Mutation trials on a nanobody against formate dehydrogenase subunit delta

The starting design was a nanobody modelled against formate dehydrogenase subunit delta from Gammaproteobacteria, possibly a single domain of it. No binding was measured; all structures and outcomes here are computed predictions.

Target: MANEQRSSLTYMANQIADNLRHGATSEEAAVEQIHNHMEKFWARPMKRRIVADLDTTAAELDPLARRAVERLATKHA

Starting nanobody: QVQLQESGGGLVQPGGSLRLSCAASGSTSSISMTGWYRQPPGKQREWVATILSDGSTYYADSVKGRFAISRDNAKNTVYLQMNDLKPEDTAVYYCNAIGRSGVSWGQGTQVTVSS

Co-folded model of the target and the binder:
């Protein structure tokens, strides 16, 4: 893979999921870790944007990342 | 933007060791995690190890106990120490960094484990 920059929030969420899913003892634990990472490290506009786009991007999200974004949506509703 | 450069790959005999480096430049203060991935010949890229900005580390089962990820914040460099190398560890190794500016990937470094 070439040295490239990707700024898509969907792509970022999927990369976070890739990094965290294998360290978790269950899918629910992985979802919690992904969610907590976004809460801790993503700026508020980023979190709002990925939540706002969820209906159109759900199929592109990793299943665990999608569940983490859904948790963001309910927590910030 | 963040730019990443891997180094440290090479040819090594089974049981040997290598240390890979992932040097970051640019907007490095926004990086929240760095990961190592590898792509074996003819296979899909697979995750190897991750380090978070808080120091937490995670490893694929296939490398636990043999590989260690670490970070030198002064040099903006993440390392992958690879011990007890096996032929199945042969791959191009890539690092990525995730931060507020997005995801950046390095160009890769070849690791070949052959007798």
């Amino acid at each position: 893979m070439a040295n490239e920059q990707r700024s898509s929030l969907t792509y970022m969420a999927n990369q976070i999921a890739d990094n965290l899913r294998h360290g978790a003892t269950s899918e629910e634990a992985a979802v919690e870790q992904i969610h907590n990472h976004m809460e801790k490290f993503w700026a508020r506009p980023m979190k709002r944007r990925i939540v706002a786009d969820l209906d159109t991007t759900a199929a592109e999200l990793d299943p665990l990342a999608r569940r983490a974004v859904e948790r963001l949506a309910t927590k910030h509703a | 933007q963040v730019q990443l450069q891997e180094s440290g790959g090479g040819l090594v005999q089974p049981g040997g060791s290598l240390r890979l480096s992932c040097a970051a430049s640019g907007s490095t203060s926004s990086i929240s995690m760095t990961g190592w991935y590898r792509q074996p010949p003819g296979k899909q890229r697979e995750w190897v190890a991750t380090i978070l900005s808080d120091g937490s580390t995670y490893y694929a089962d296939s490398v636990k106990g043999r590989f260690a990820i670490s970070r030198d914040n002064a040099k903006n460099t993440v390392y992958l120490q690879m011990n007890d190398l096996k032929p199945e560890d042969t791959a191009v190794y890539y690092c990525n960094a995730i931060g507020r500016s997005g995801v950046s990937w390095g160009q890769g470094t070849q690791v070949t484990v052959s007798s």

Numbering runs sequentially along each chain, not by an antibody scheme. The nanobody lay against a helical face of the target and its N-terminal loop. Binder Met33 in CDR1 rested on target Ile16, Asn19, Leu20 and His37, while binder Tyr37 and Thr50 hydrogen bonded to target Asn19. CDR2 covered target Leu20, and CDR3 ran past target Ile16, Gln15, Met12 and Tyr11, pairing its backbone with that of target Arg6. Each trial was built on, and compared with, the best design so far, the incumbent.

Trial 1, Ser32Gly/Asn96Lys, left predicted binding about the same. In CDR1, Gly32 gave up the serine's hydrogen bond to target His37 and its packing against Phe41. In CDR3, Lys96 turned faint contacts into hydrogen bonds with target Gln15 and Asn19 and added a salt bridge to Asp18, but binder Thr50 lost its bond to target Asn19. Gains and losses may have cancelled, and the starting design stayed.

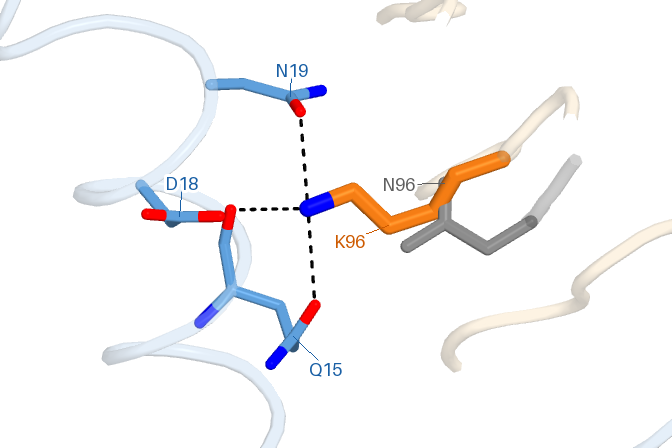
Asn96Lys beside target Gln15, Asp18 and Asn19, with the old side chain gray, the new one orange and target residues blue. Here and below, any dashes link polar atoms that lie close in one sampled model; the text counts only contacts that most of the models share.

Trial 2, Leu52Ile/Val103Phe, was predicted to impair binding severely and was dropped. Leu52 in CDR2 had touched target Leu20, and Val103 in CDR3 had sat against target Tyr11, Met12 and Gln15 while making the backbone pairing with Arg6. The variant could not be placed reliably. A phenyl ring might crowd the valine's site, though the changed branching at position 52 could also have mattered.

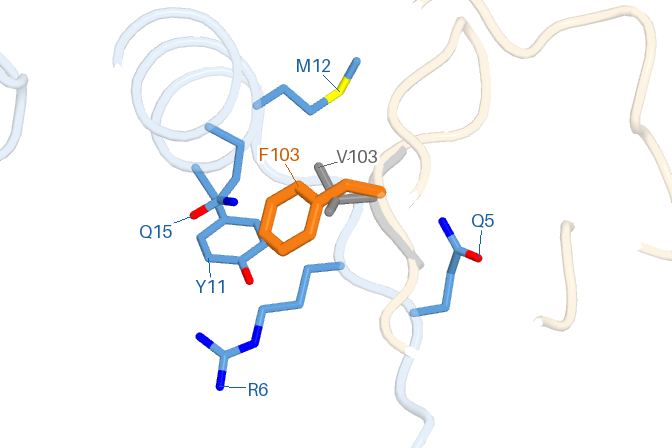
Val103Phe laid onto the earlier pose, near target Arg6, Tyr11, Met12 and Gln15.

Trial 3, Ser53Ala/Arg100Leu, was more likely to bind, by the model, and became the incumbent. Both original residues had only grazed the target. Now Ala53 in CDR2 lay against target Phe41 and Leu100 in CDR3 against target Met46, although binder Ser104 lost its hydrogen bond to target Gln5. Nonpolar side chains plausibly suited this greasy patch better than a hydroxyl and a charge.

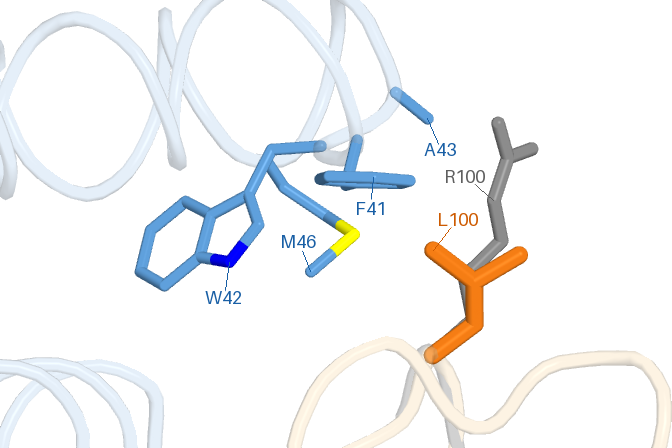
Arg100Leu with target Phe41, Trp42, Ala43 and Met46.

In trial 4, Ser32Leu/Ala53Gln was predicted to impair binding and was not kept. The nanobody took a different pose. Position 32 left target His37 and Phe41 for Met12, and position 53 exchanged target Phe41 for a hydrogen bond to Gln15. The longer side chains may not have fitted the original arrangement together.

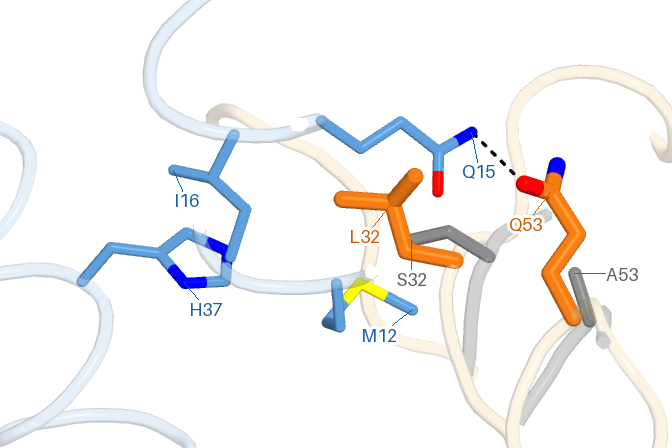
Ser32Leu/Ala53Gln, with the old binder laid onto the new pose, near target Met12, Gln15, Ile16 and His37.

Ser32Tyr/Gly99Phe, in trial 5, was far less likely to bind, by the model, and the incumbent stood. Ser32 had bonded to target His37, and Gly99 in CDR3 had skimmed target Met12. No dependable pose emerged, perhaps because two aromatic rings needed more room than these small residues had occupied.

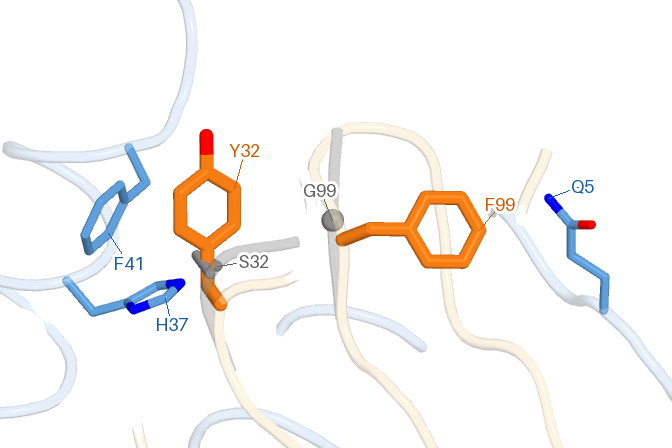
Ser32Tyr/Gly99Phe with target Gln5, His37 and Phe41.

Trial 6 introduced Ile98Tyr/Leu100Val in CDR3, which was predicted to impair binding greatly and was discarded. Ile98 had lain on target Gln15 and Ile16, and Leu100 on target Met46. The variant's placement was uncertain. Tyrosine may have been too bulky against the helix, or valine too short to reach the methionine.

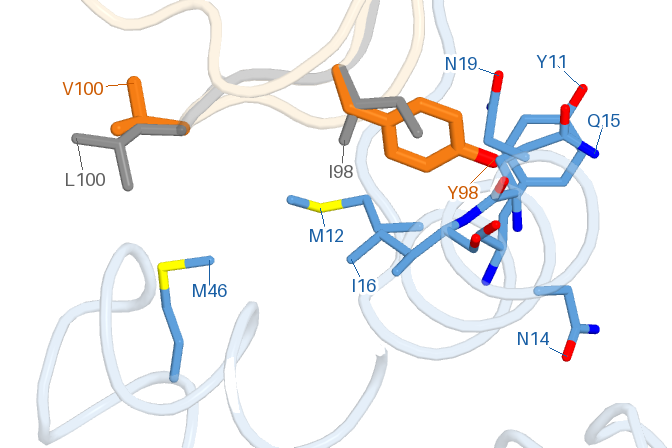
Ile98Tyr/Leu100Val laid onto the earlier pose, near target Met12, Gln15, Ile16 and Met46.

With Met33Gly/Gly102Val, trial 7 was much less likely to bind, by the model, and was set aside. It yielded no trustworthy pose. Glycine removed the side chain that had spanned target Ile16, Asn19, Leu20 and His37, probably leaving a gap. Valine also added bulk where CDR3 Gly102 had brushed the target's N-terminal loop and Met12.

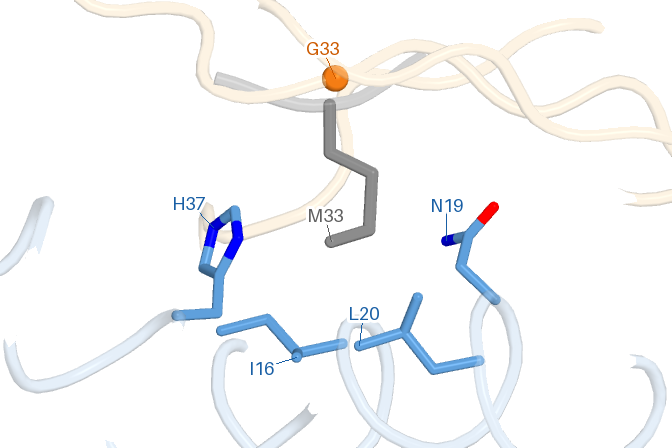
Met33Gly laid onto the earlier pose, near target Ile16, Asn19, Leu20 and His37.

Trial 8, Gly35Glu/Ser104Arg, was predicted to impair binding sharply and went no further. Gly35 in CDR1 had made glancing contact with target Asn19, and Ser104 in CDR3 with target Glu4 and Gln5. The model could not settle on a complex. One possible cause was a glutamate charge enclosed near target Asp18, which is also negative.

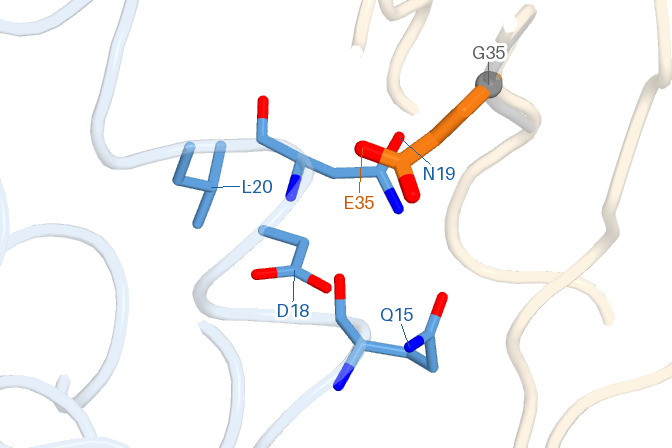
Gly35Glu laid onto the earlier pose, near target Gln15, Asp18, Asn19 and Leu20.

In trial 9, Ile98Val/Val103Thr made the nanobody far less likely to bind, by the model, and was rejected. No reliable pose remained. Valine trimmed a methyl group from the residue facing target Gln15 and Ile16. Threonine kept the shape of Val103 but brought a hydroxyl to the site beside target Tyr11 and Met12, where shedding its water could be costly.

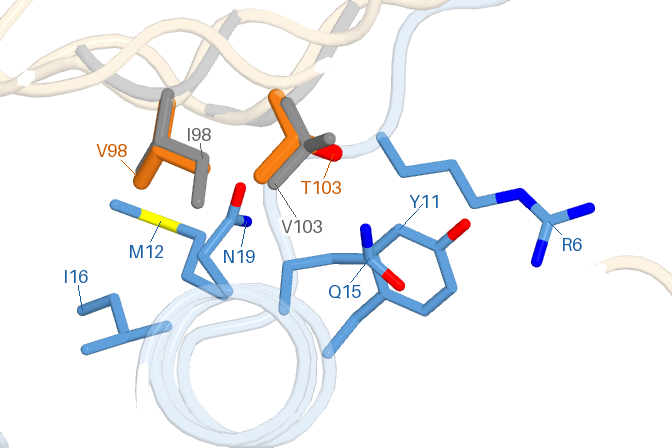
Ile98Val/Val103Thr with target Arg6, Tyr11, Met12, Gln15 and Ile16.

Trial 10 made Ser32Met/Met33Leu in CDR1, a pair predicted to impair binding heavily, so the incumbent held. The former contacts, Ser32 with target His37 and Phe41 and Met33 around target Ile16 and Leu20, gave way to an uncertain placement. Branched leucine may not follow methionine's flexible path, and position 32 may have lacked room.

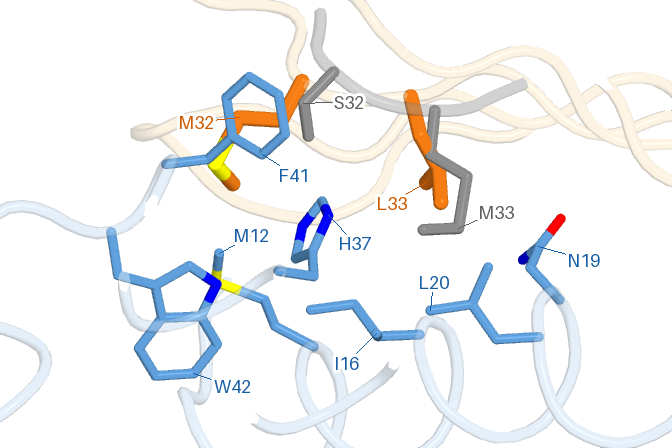
Ser32Met/Met33Leu with target Ile16, Asn19, Leu20, His37 and Phe41.

Tyr58His/Asn96Val, trial 11, was much less likely to bind, by the model, and was dropped. Tyr58 in CDR2 had leaned on target Leu20, whereas histidine only brushed target Leu20 and Gln33. Asn96 had hydrogen bonded to target Gln15 in the incumbent; valine, whose side chain cannot do so, made no lasting contact. Either loss could have contributed.

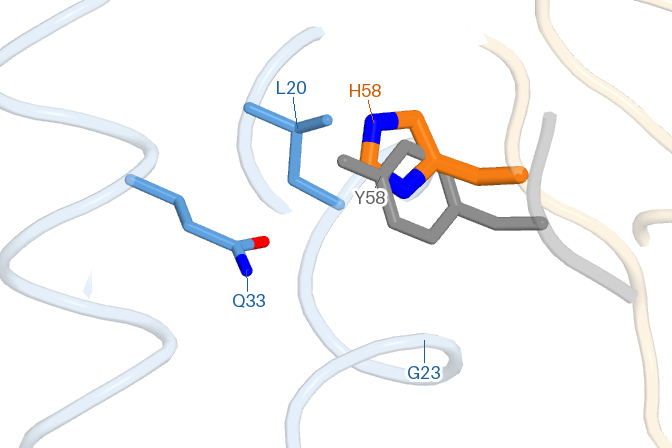
Tyr58His with target Leu20, Gly23 and Gln33.

Trial 12, Thr50Ala/Leu52Ser in CDR2, was predicted to impair binding and was not carried forward. Ala50 still touched target Asn19 but lacked threonine's hydrogen bonds to its side chain and backbone. Ser52 gave up target Leu20, and binder Met33 slipped off target Ile16. New bonds from binder Tyr37 to target Gln15 and binder Trp47 to target Asn19 apparently did not compensate.

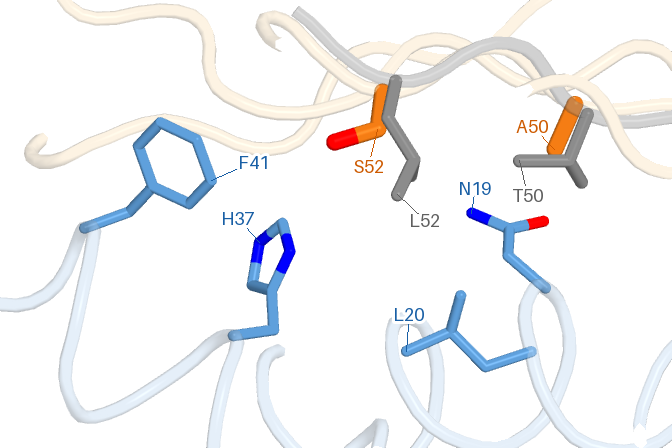
Thr50Ala/Leu52Ser with target Asn19, Leu20, His37 and Phe41.

In trial 13, Ser32Gly/Ala53Val was predicted to improve binding and became the incumbent. Gly32 surrendered the hydrogen bond to target His37 and most contact with Phe41, while Val53 stayed against that ring. Binder Leu100 now also reached target Phe41, and binder Tyr58 gained target Gln33. Shrinking one residue while enlarging another may have let nonpolar side chains close around the ring.

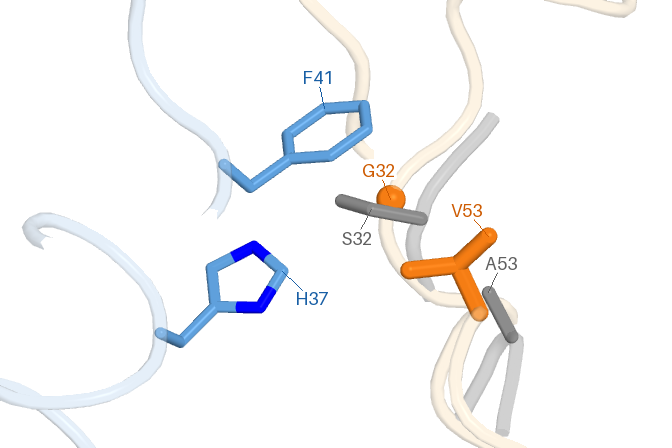
Ser32Gly/Ala53Val with target His37 and Phe41.

Trial 14, Gly32Ala/Ser101Ala, was far less likely to bind, by the model, and was discarded. Gly32 had scarcely met target His37 and Phe41, and Ser101 in CDR3 had only grazed target Ser7, yet the variant had no dependable pose. These light contacts did not explain so large an effect.

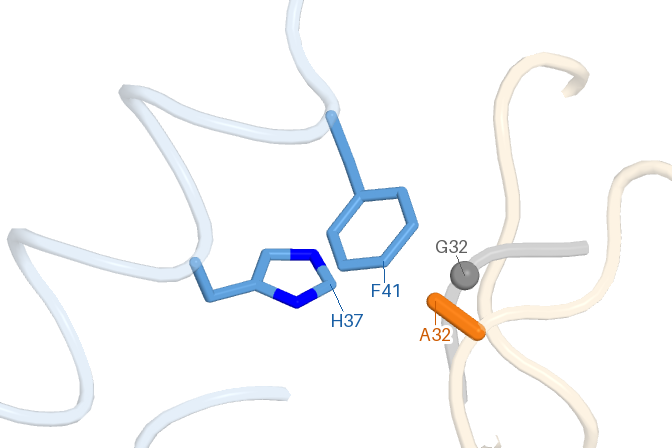
Gly32Ala with target His37 and Phe41.

Tyr58Phe/Leu100Phe, in trial 15, was predicted to impair binding severely, leaving the incumbent in place. Tyr58 had rested on target Leu20 and Gln33, and Leu100 on target Phe41 and Met46. Without a credible new pose, the missing hydroxyl at position 58 and the larger, rigid ring at position 100 both remained possible causes.

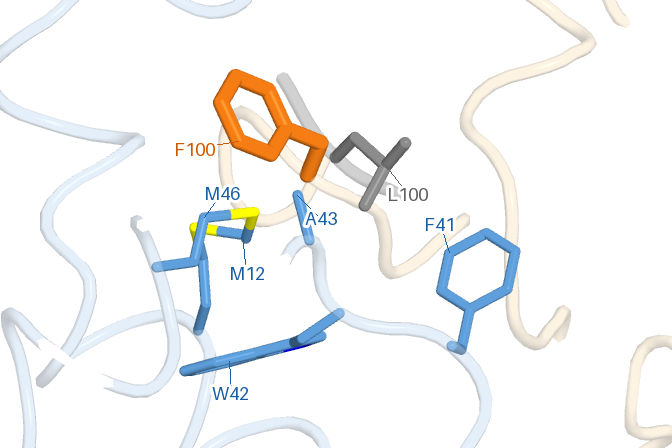
Leu100Phe laid onto the earlier pose, near target Met12, Phe41, Trp42 and Met46.

Trial 16 put Gly99Arg/Leu100Pro into CDR3; the variant was less likely to bind, by the model, and was rejected. Arg99 merely skimmed target Met12, as glycine had, and Pro100 lost leucine's close fit with target Phe41 and Met46. Binder Asn96 gained a bond to target Asn19, but binder Trp47, Thr50 and Tyr58 lost contacts with target Asn19 or Leu20, suggesting that the altered loop disturbed the wider interface.

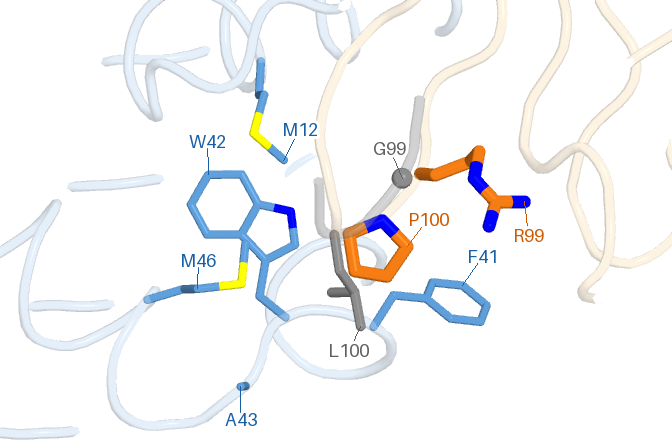
Gly99Arg/Leu100Pro with target Met12, Phe41, Trp42 and Met46.

Trial 17, Gly32Ser/Tyr59Ser, was predicted to impair binding and was not kept. Ser32 recovered its bond to target His37 and contact with Phe41, while position 59 in CDR2 lost a faint touch on target Gly23. Binder Ser101 gained bonds to target Gln5, but binder Trp47, Tyr58 and Leu100 lost packing with target Asn19, Gln33 and Phe41, respectively. Packing seemed to count for more here than added hydrogen bonds.

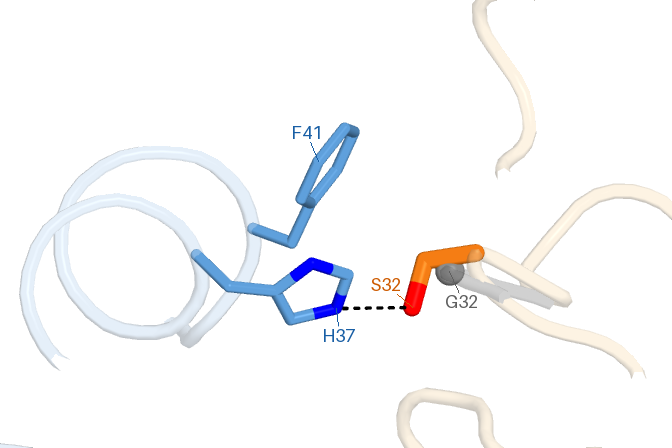
Gly32Ser with target His37 and Phe41.

With Val53Gln/Gly102Pro, trial 18 was much less likely to bind, by the model, and was set aside. Val53 had pressed on target Phe41, and Gly102 had passed lightly by target Ser7 and Met12. The variant's placement was unresolved. A polar amide may have suited the ring poorly, or proline may have strained the CDR3 backbone.

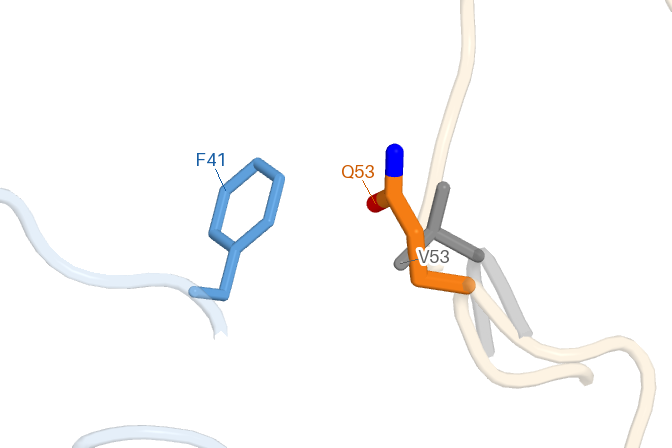
Val53Gln laid onto the earlier pose, beside target Phe41.

Trial 19, Gly35Thr/Ile98Val, was predicted to improve binding and became the incumbent. Where glycine had hardly reached target Asn19, Thr35 packed and hydrogen bonded, while binder Thr50 lost its packing and side-chain bond there. Val98 kept target Gln15 and Ile16 and added Met12. Threonine probably filled a space with a suitable polar partner. Valine's acceptance here pointed to Val103Thr as the liability in trial 9, although the backgrounds differed.

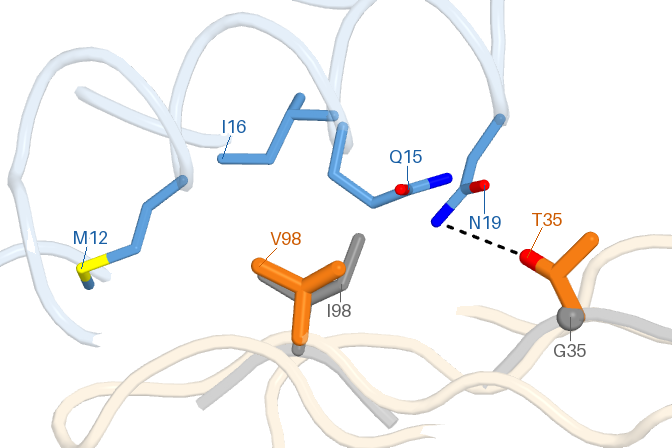
Gly35Thr/Ile98Val with target Met12, Gln15, Ile16 and Asn19.

The trial 19 design was the best overall. It carried Ser32Gly/Gly35Thr/Ser53Val/Ile98Val/Arg100Leu, had a confidently predicted interface and was far more likely to bind than the start, by the model.

Final nanobody: QVQLQESGGGLVQPGGSLRLSCAASGSTSSIGMTTWYRQPPGKQREWVATILVDGSTYYADSVKGRFAISRDNAKNTVYLQMNDLKPEDTAVYYCNAVGLSGVSWGQGTQVTVSS

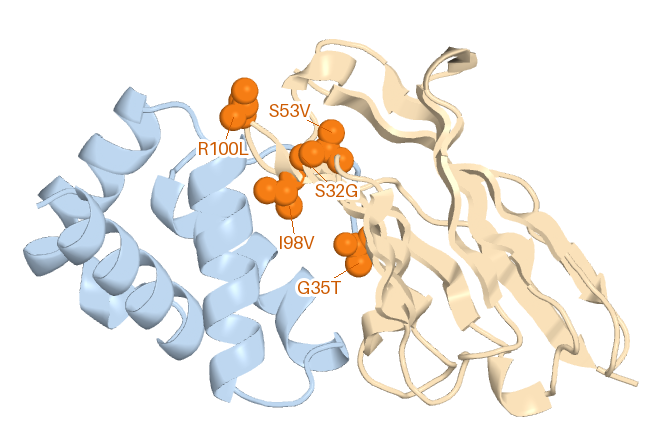
The whole final complex, with the target pale blue, the binder pale orange and side chains that differ from the start as orange spheres.

Because mutations came in pairs, preferences at single positions remain inferences. Around target Asn19, the predictions favored neutral hydrogen-bonding partners: binder Thr35, Tyr37, Trp47, Thr50 and Asn96. Beside these they favored close, largely nonpolar packing, with binder Met33 on target Ile16 and Leu20, binder Tyr58 on target Leu20 and Gln33, and binder Val98 and Val103 on target Met12 and Gln15. The target patch of Phe41, Trp42 and Met46 was best served by aliphatic binder Val53 and Leu100, with glycine at position 32 apparently leaving them room. The backbones of binder Val103 and Trp105 paired with target Arg6 and Glu4.

The predictions disfavored pairs that put aromatic rings at binder positions 32, 98, 99, 100 or 103, replaced Met33, Leu52 or Tyr58, or filled in Gly99 or Gly102. The same held for pairs with glutamate at 35, glutamine at 53 or threonine at 103. Overall they favored modest, well-fitted side chains, polar toward target Asn19 and nonpolar toward target Phe41, over added bulk.